Student: A methionine sits on a strand at this site, among valines and other nonpolar side chains. The target is a DUF3862 domain-containing protein from Methylococcus.

Its sequence: MKQRLRGMTRALLPAALGLILAACENKVTRENYDKLAIGMEYSKVVELLGQPENCQSVVSVKSCVWGKDPKTISVQFMGEKILFYSNTGL

The starting design, a 92-residue helical minibinder: DFFFINFLKVLVKLLKLSFKEVKKFIKDYYEYVKEKGLSERLRANLSMIIYVAYKVANEKQKEELVNMFKEFVKESGGLKDEYEFFLELISQ

Modelled complex:
């Protein structure tokens, strides 16, 4: 009554782990950084770079970071549009 | 990310000042930006400071802030792109 899952569980774990790693594709790259431009909408940046690692905002000014040390992209938004952007490690 | 946290703290402090104090802070920051050669980061910081002040200002204060930014563009010979970006945002 308990034997049906044993073989399938071992085969499924490697496949699921591979899919998870593929789904976490690194978008913090020089190629994608070079596509950023002043005036670009925040929604377009998320489409290009994925979800930011963190964001903080004060009165329609937003500061967001993508990636982690040593490779990051930093973007400051004013009114939901890029005002300034920079990178570390790219 | 301590650099961004520190600048955001400056913006929060701005919200607690009287308008007279805000104007003095903006003028002092502009002089600093000029002293440092109008670097791209400092120009962006100045424009964010003025924008935050504008968003919480009354109608008379808003007019004063726009005029102040316009005078910075004239005097410095720079900041034109930042000023035009600012004008676009406040016209929405």
């Amino acid at each position: 009554m308990k034997q049906r899952l044993r073989g399938m569980t071992r085969a499924l774990l490697p496949a699921a782990l591979g899919l998870i790693l593929a789904a976490c594709e690194n978008k913090v790259t020089r190629e994608n950084y070079d596509k950023l431009a002043i005036g670009m909408e925040y929604s377009k940046v998320v489409e290009l770079l994925g979800q930011p690692e963190n964001c903080q905002s004060v009165v329609s000014v937003k500061s967001c970071v993508w990636g982690k040390d040593p490779k990051t992209i930093s973007v400051q938004f004013m009114g939901e549009k890029i005002l300034f952007y920079s990178n570390t490690g790219l | 990310d301590f650099f961004f946290i520190n600048f955001l703290k400056v913006l929060v402090k701005l919200l607690k000042l009287s308008f007279k104090e805000v104007k003095k802070f903006i003028k002092d920051y502009y002089e600093y930006v000029k002293e440092k050669g109008l670097s791209e980061r400092l120009r962006a910081n100045l424009s964010m400071i003025i924008y935050v002040a504008y968003k919480v200002a009354n109608e008379k204060q808003k007019e004063e802030l726009v005029n102040m930014f316009k005078e910075f563009v004239k005097e410095s010979g720079g900041l034109k792109d930042e000023y035009e970006f600012f004008l676009e945002l406040i016209s929405q």

Tutor: Every structure and binding effect we discuss is computed, not measured. Each trial mutates the best binder so far, which we call the template.

Student: Binder L89, in helix 5, rests against target M78 and G79. True or false: L89I would boost affinity.

Tutor: True, predicted affinity goes up, and L89I enters the template. Isoleucine keeps both contacts and adds target K81, so its branching may fit better. The binder's other end also shifts, with F2 gaining contacts while L8 and L11 lose some.

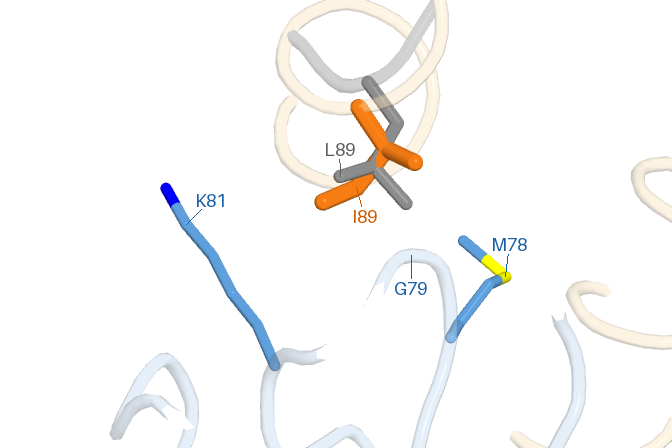
L89I beside target M78, G79 and K81, with the old side chain gray, the new one orange and target residues blue. Only one of the repeated predictions is pictured each time, with dashes for its possible hydrogen bonds; the text goes by what most predictions agree on, which may be fewer bonds.

Student: Binder A44, in helix 3, touches target L83 and F84. Should I prioritize A44K?

Tutor: No, deprioritize it; predicted binding falls sharply. No reliable complex emerges. A long, charged lysine probably cannot fit where a methyl group meets nonpolar side chains.

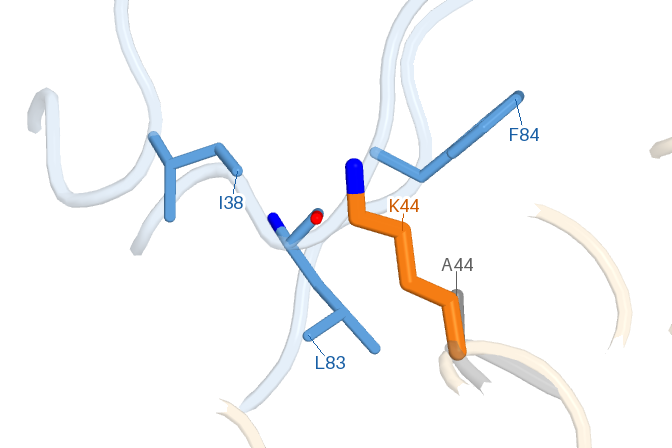
A44K laid onto the template's pose, near target I38, L83 and F84.

Student: Binder F2, in a loop, lies across target N54, Q56, S63 and V65. What would you expect from F2V?

Tutor: Expect roughly unchanged binding, so the template stays. Valine reaches only target Q56, and binder I5 leaves target V61. A new backbone hydrogen bond from binder D1 to target S63 may compensate, or the ring may contribute little.

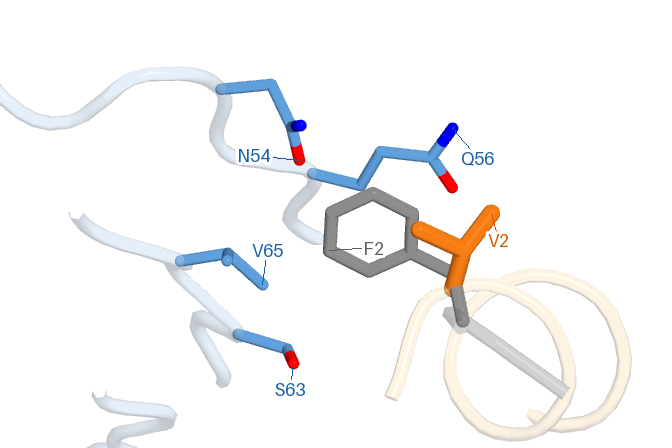
F2V with target N54, Q56, S63 and V65.

Student: Binder Y51, in helix 3, meets target S60, V61 and M78. Say whether Y51V raises binding.

Tutor: It doesn't; it lowers predicted binding greatly, leaving the binder's placement uncertain. Valine is probably too short to span those residues.

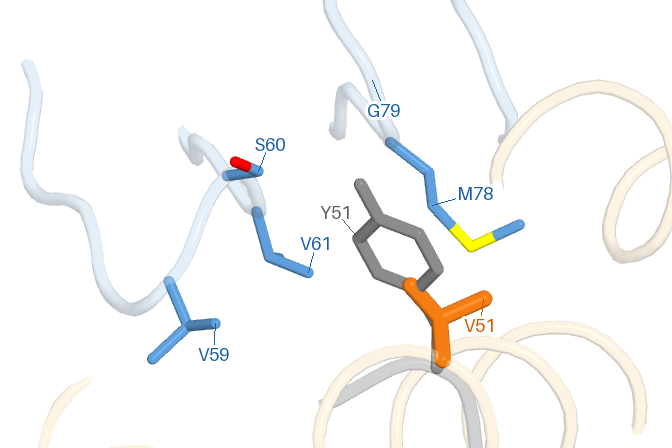
Y51V overlaid on the template's pose, near target S60, V61 and M78.

Student: Next door, binder V52 touches target V61. True or false: V52L would boost affinity.

Tutor: False; modelled affinity goes far down, with no convincing docking. Leucine is also nonpolar, so its extra length or different shape is the likely problem.

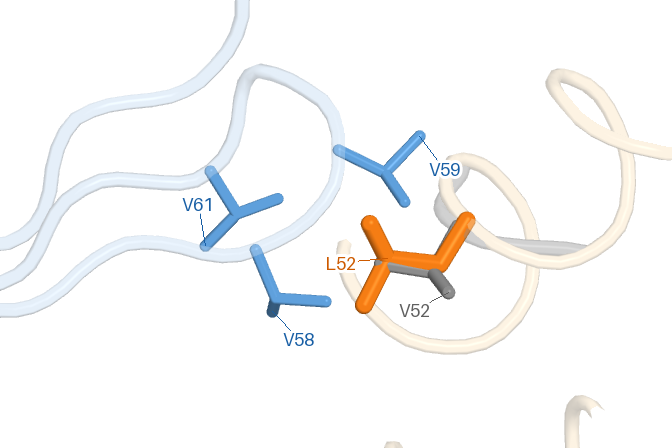
V52L placed on the template's pose, near target V58, V59 and V61.

Student: Binder S47, in helix 3, only grazes target M78 and L83. Should I prioritize S47L?

Tutor: Yes, prioritize it; predicted binding rises, and it joins the template. Leucine settles against both residues, probably burying nonpolar surface that the small, polar serine leaves uncovered. The gain comes despite binder L8 losing target V61 and binder F86 loosening from target M78.

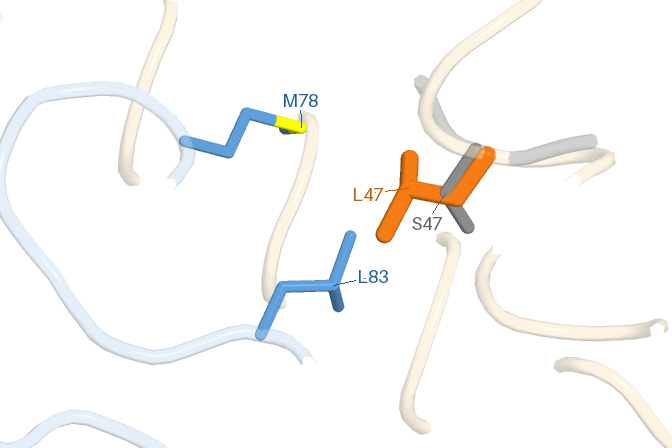
S47L with target M78 and L83.

Student: Binder F2 covers the patch around target Q56. Binder M48, in helix 3, touches target V61, Q76 and L83, and binder F85, in helix 5, touches target M78, K81 and L83. What would you expect from F2S, M48A and F85N together?

Tutor: Expect much weaker binding, likely. No dependable arrangement appears. Stripping two large nonpolar groups from around target L83 is a plausible cause, though no single mutation can be blamed.

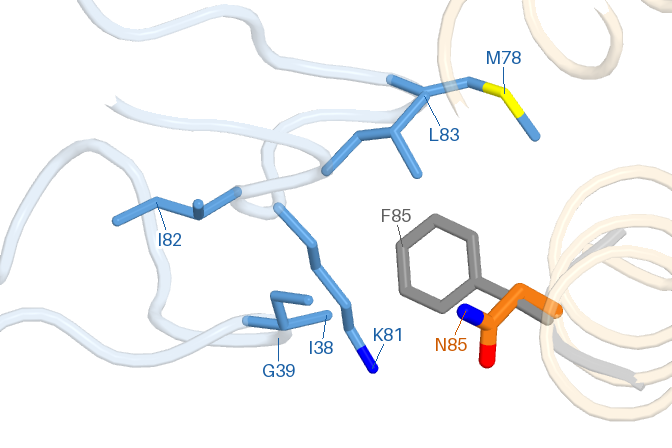
F85N laid onto the template's pose, near target M78, K81 and L83.

Student: Binder R41, in helix 3, leans on target F84, and binder I89 on target M78, G79 and K81. Taking binder F2 on its patch too, say whether F2T, R41Q and I89V raise binding.

Tutor: They don't; they lower it in the prediction. Glutamine keeps target F84 and hydrogen-bonds to target Q76, but threonine only brushes target Q56 and valine retains just target M78. Binder K9 also loses its hydrogen bond to target Q56. The combined losses seem to outweigh the gains.

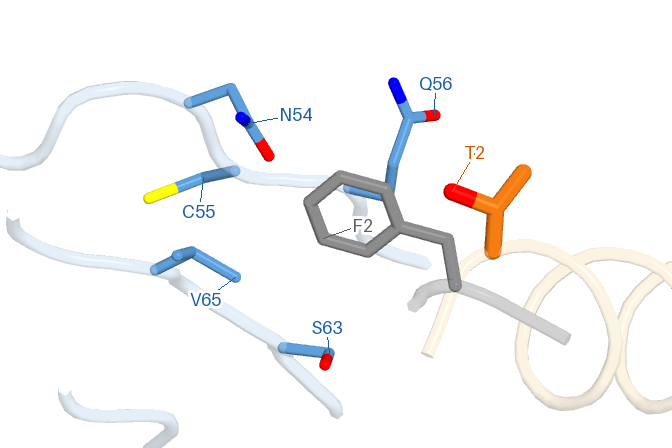
F2T with target N54, Q56, S63 and V65.

Student: True or false: R41I alone, at that contact with target F84, would boost affinity.

Tutor: False; computed affinity goes down. Isoleucine still touches F84, so the contacts don't explain the drop.

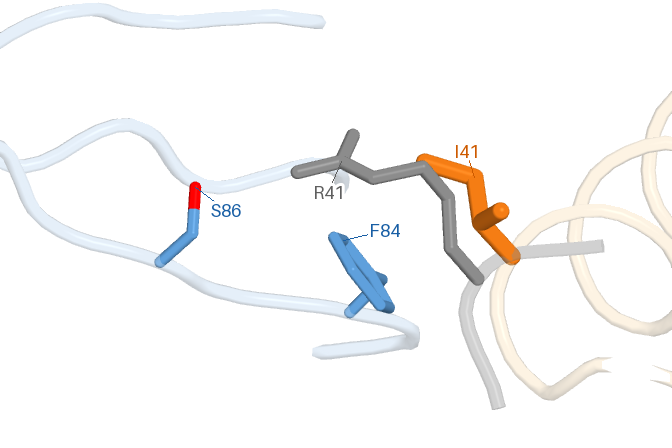
R41I with target F84 and S86.

Student: Back to binder I89, against target M78, G79 and K81. Should I prioritize I89A?

Tutor: No; predicted binding falls steeply. Alanine scarcely reaches M78, and binder K9's hydrogen bond to target Q56 disappears. This position apparently needs enough bulk to reach the turn around target G79.

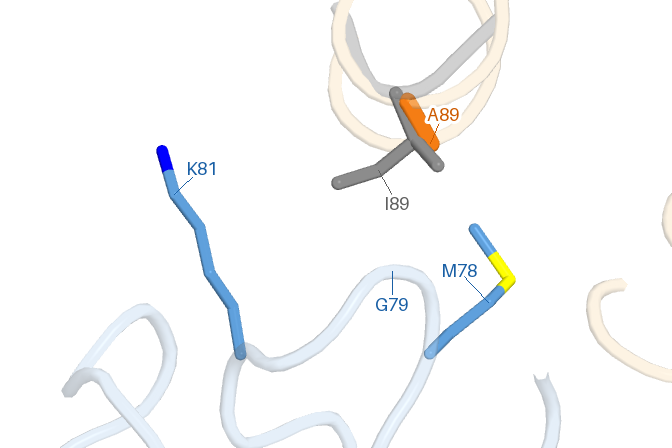
I89A with target M78, G79 and K81.

Student: Binder L17, in a loop, makes no lasting contact with the target. What would you expect from L17I?

Tutor: Expect about the same binding, and no change of template. Isoleucine also stays off the target, which probably explains the indifference.

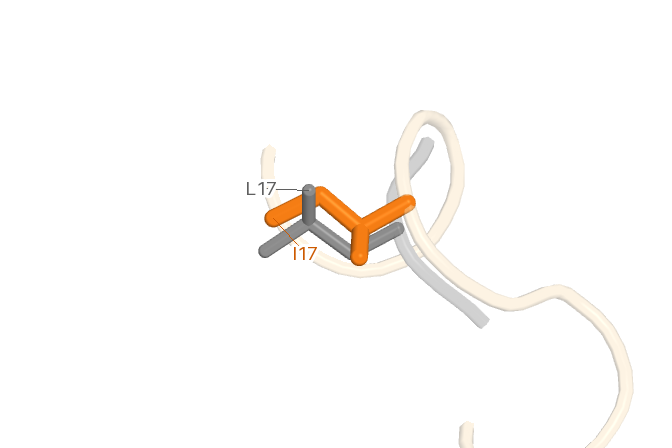
L17I, with no target residue close enough to draw.

Student: Binder F86, in helix 5, lightly touches target M78. Say whether F86Y raises binding.

Tutor: It doesn't; predicted binding is far lower. Tyrosine holds no steady contact, and binder F2 loses contacts while binder F4, L8 and L11 gain some. The added hydroxyl might disturb how the binder's helices fit together, but the contacts leave the cause unclear.

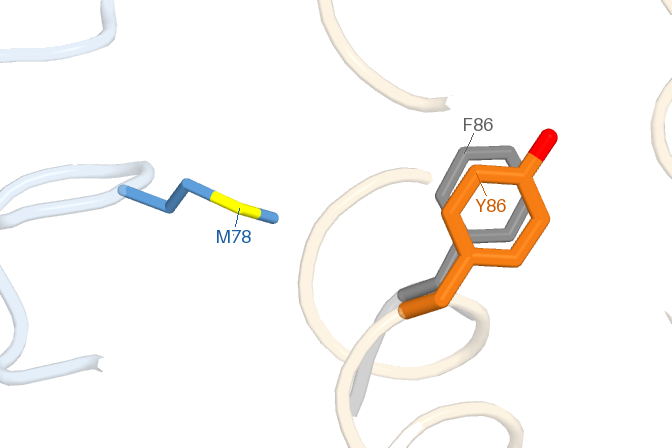
F86Y with target M78.

Student: Binder F7 in helix 1, L17 in its loop and A53 in helix 3 all lack steady target contacts. True or false: F7L, L17K and A53F together would boost affinity.

Tutor: True, predicted affinity goes up, and all three enter the template. None of the new residues engages the target, so contacts don't explain it. Better packing within the binder is possible, but the credit belongs to the set.

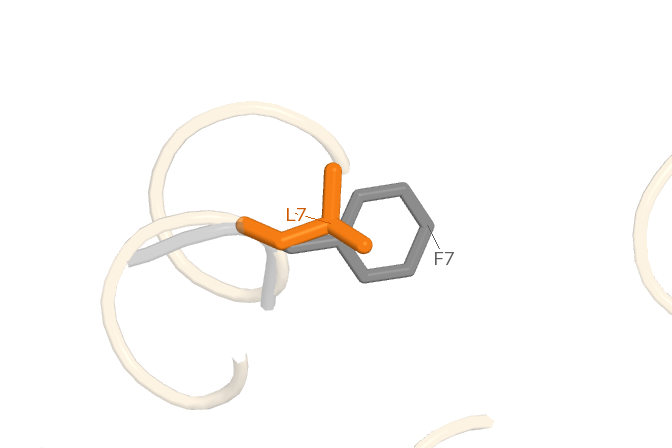
F7L, with no target residue near enough to show.

Student: Binder I5, in helix 1, touches target Q56, S57, V58, V61 and S63. Binder F85 now meets target I38, M78, K81 and L83, and binder I89 still holds the turn. Should I prioritize I5L with F85L and I89F?

Tutor: No, deprioritize them; modelled binding falls a long way. Binder L5 misses target V61 and S63, binder L85 keeps only target I38, and binder F89 misses target G79. The salt bridge from binder E88 to target K81 also goes. All three remain nonpolar, which suggests that shape matters.

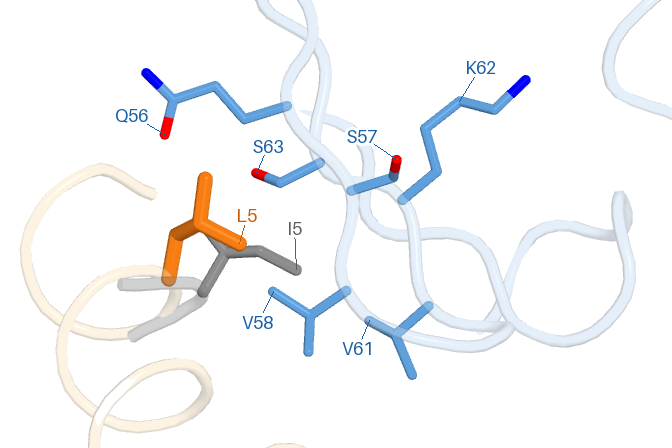
I5L with target Q56, S57, V58, V61 and S63.

Student: Binder F4, in helix 1, skims target Q76. Binder M48 touches target V61, Q76 and L83, and binder Y51 spans target S60, V61 and M78. What would you expect from F4Y, M48V and Y51R?

Tutor: Expect far weaker binding, with no trustworthy placement. Shortening one central side chain and putting a charge on another probably suits this nonpolar surface poorly, though the effects aren't separated.

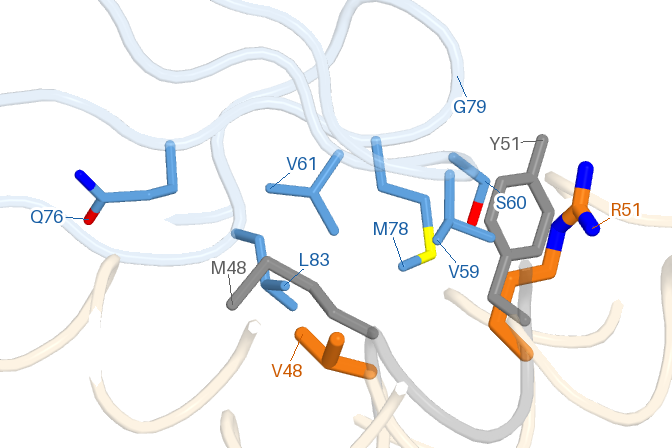
M48V and Y51R with target S60, V61, Q76, M78 and L83.

Student: Binder F2 now covers target C55 along with its earlier patch, while binder F4 and Y51 sit as just described. Say whether F2S, F4H and Y51H raise binding.

Tutor: They don't; predicted binding drops heavily. Serine loses the patch, and binder H4 still only skims target Q76. Binder H51 hydrogen-bonds to target S60 and keeps M78 but loses V61. In helix 1, I5 gives up contacts as L8 and L11 gain them. The new hydrogen bond apparently cannot repay the lost packing.

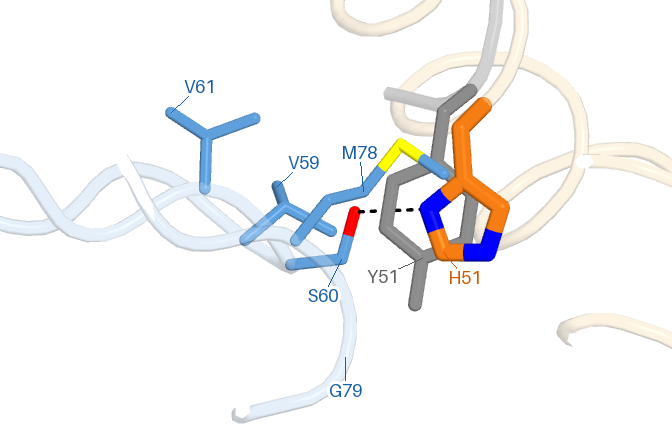
Y51H with target S60, V61 and M78.

Student: Along helix 3, binder A44 touches target L83 and F84, binder N45 grazes target Q76, and binder K55 rests on target V59. True or false: A44W, N45Q and K55M would boost affinity.

Tutor: False; computed affinity goes down. Methionine keeps target V59, glutamine has no stable contact, and tryptophan retains only target F84. Binder E40 and R41 lose target F84, and binder M48 loses target Q76. The bulky tryptophan may prop the helix away, but this trial doesn't isolate it.

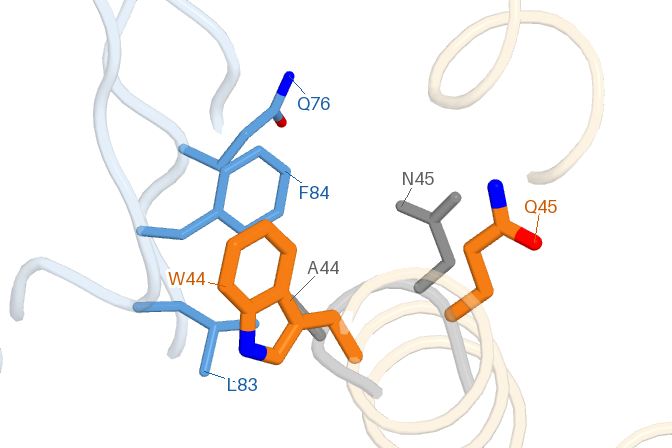
A44W and N45Q with target Q76, L83 and F84.

Student: Binder E40, in helix 3, touches target F84. Binder I5 lies along the strand around target S57, and binder F85 meets target I38, M78, K81 and L83. Should I prioritize I5L, E40I and F85D?

Tutor: No; predicted binding falls severely, and the binder finds no clear position. Burying aspartate's charge among nonpolar residues is a likely cost, although the other mutations may contribute.

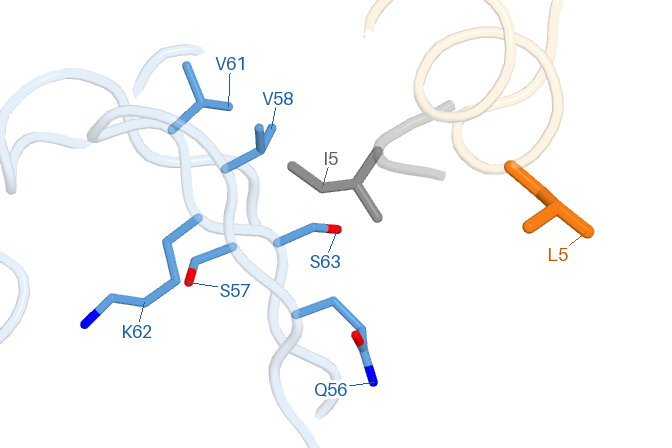
I5L overlaid on the template's pose, near target Q56, S57, V58 and V61.

Student: Binder R41 touches target F84, binder A44 touches target L83 and F84, and binder Y51 touches target S60, V61 and M78. What would you expect from R41K, A44S and Y51F?

Tutor: Expect much weaker binding, probably, since no credible complex forms in the prediction. Serine brings a hydroxyl to a snug nonpolar contact, while phenylalanine removes one near target S60. Either could matter, as could the lysine.

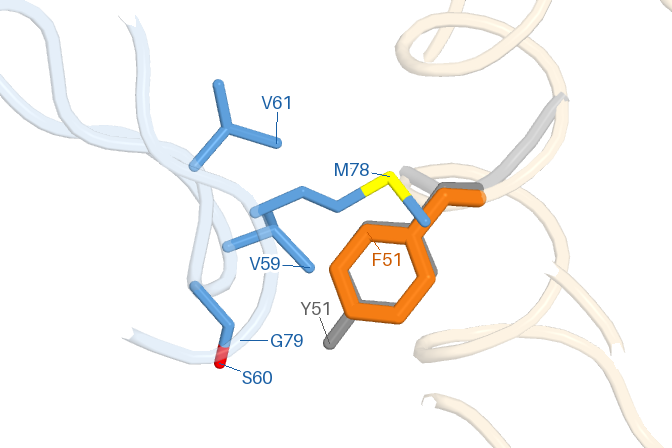
Y51F laid onto the template's pose, near target S60, V61 and M78.

Student: Which design is best overall?

Tutor: The template carrying F7L, L17K, S47L, A53F and L89I. It is predicted to bind far better than the start, with a confidently modelled interface.

Its sequence: DFFFINLLKVLVKLLKKSFKEVKKFIKDYYEYVKEKGLSERLRANLLMIIYVFYKVANEKQKEELVNMFKEFVKESGGLKDEYEFFLEIISQ

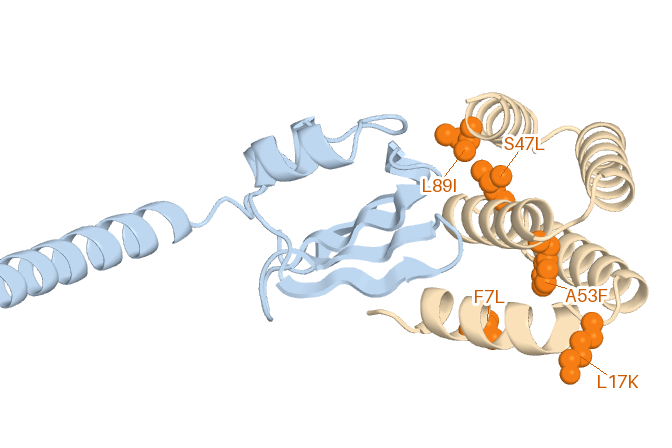
The final complex, with the target pale blue, the binder pale orange and side chains that differ from the start as orange spheres.

Student: So what does this target want from a binder?

Tutor: The predictions favor closely fitted nonpolar cover over target V61, M78 and L83, supplied by binder L47, M48, Y51, V52, F85 and I89. Single mutations support leucine over serine at 47, tyrosine over valine at 51, valine over leucine at 52, and isoleucine over leucine or alanine at 89. The case for methionine at 48 and phenylalanine at 85 rests on contacts and combined mutations.

Around that core, they favor a small binder A44 and an arginine at 41 against target F84, with phenylalanine kept at binder position 86. Binder I5 lies along the target's strand, binder K9 hydrogen-bonds to target Q56, and binder E88 pairs with target K81. Binder position 2 tolerates valine, and changes away from the interface can help.

They disfavor shrinking the core side chains, placing charges against the nonpolar patch, and crowding binder positions 44 and 52.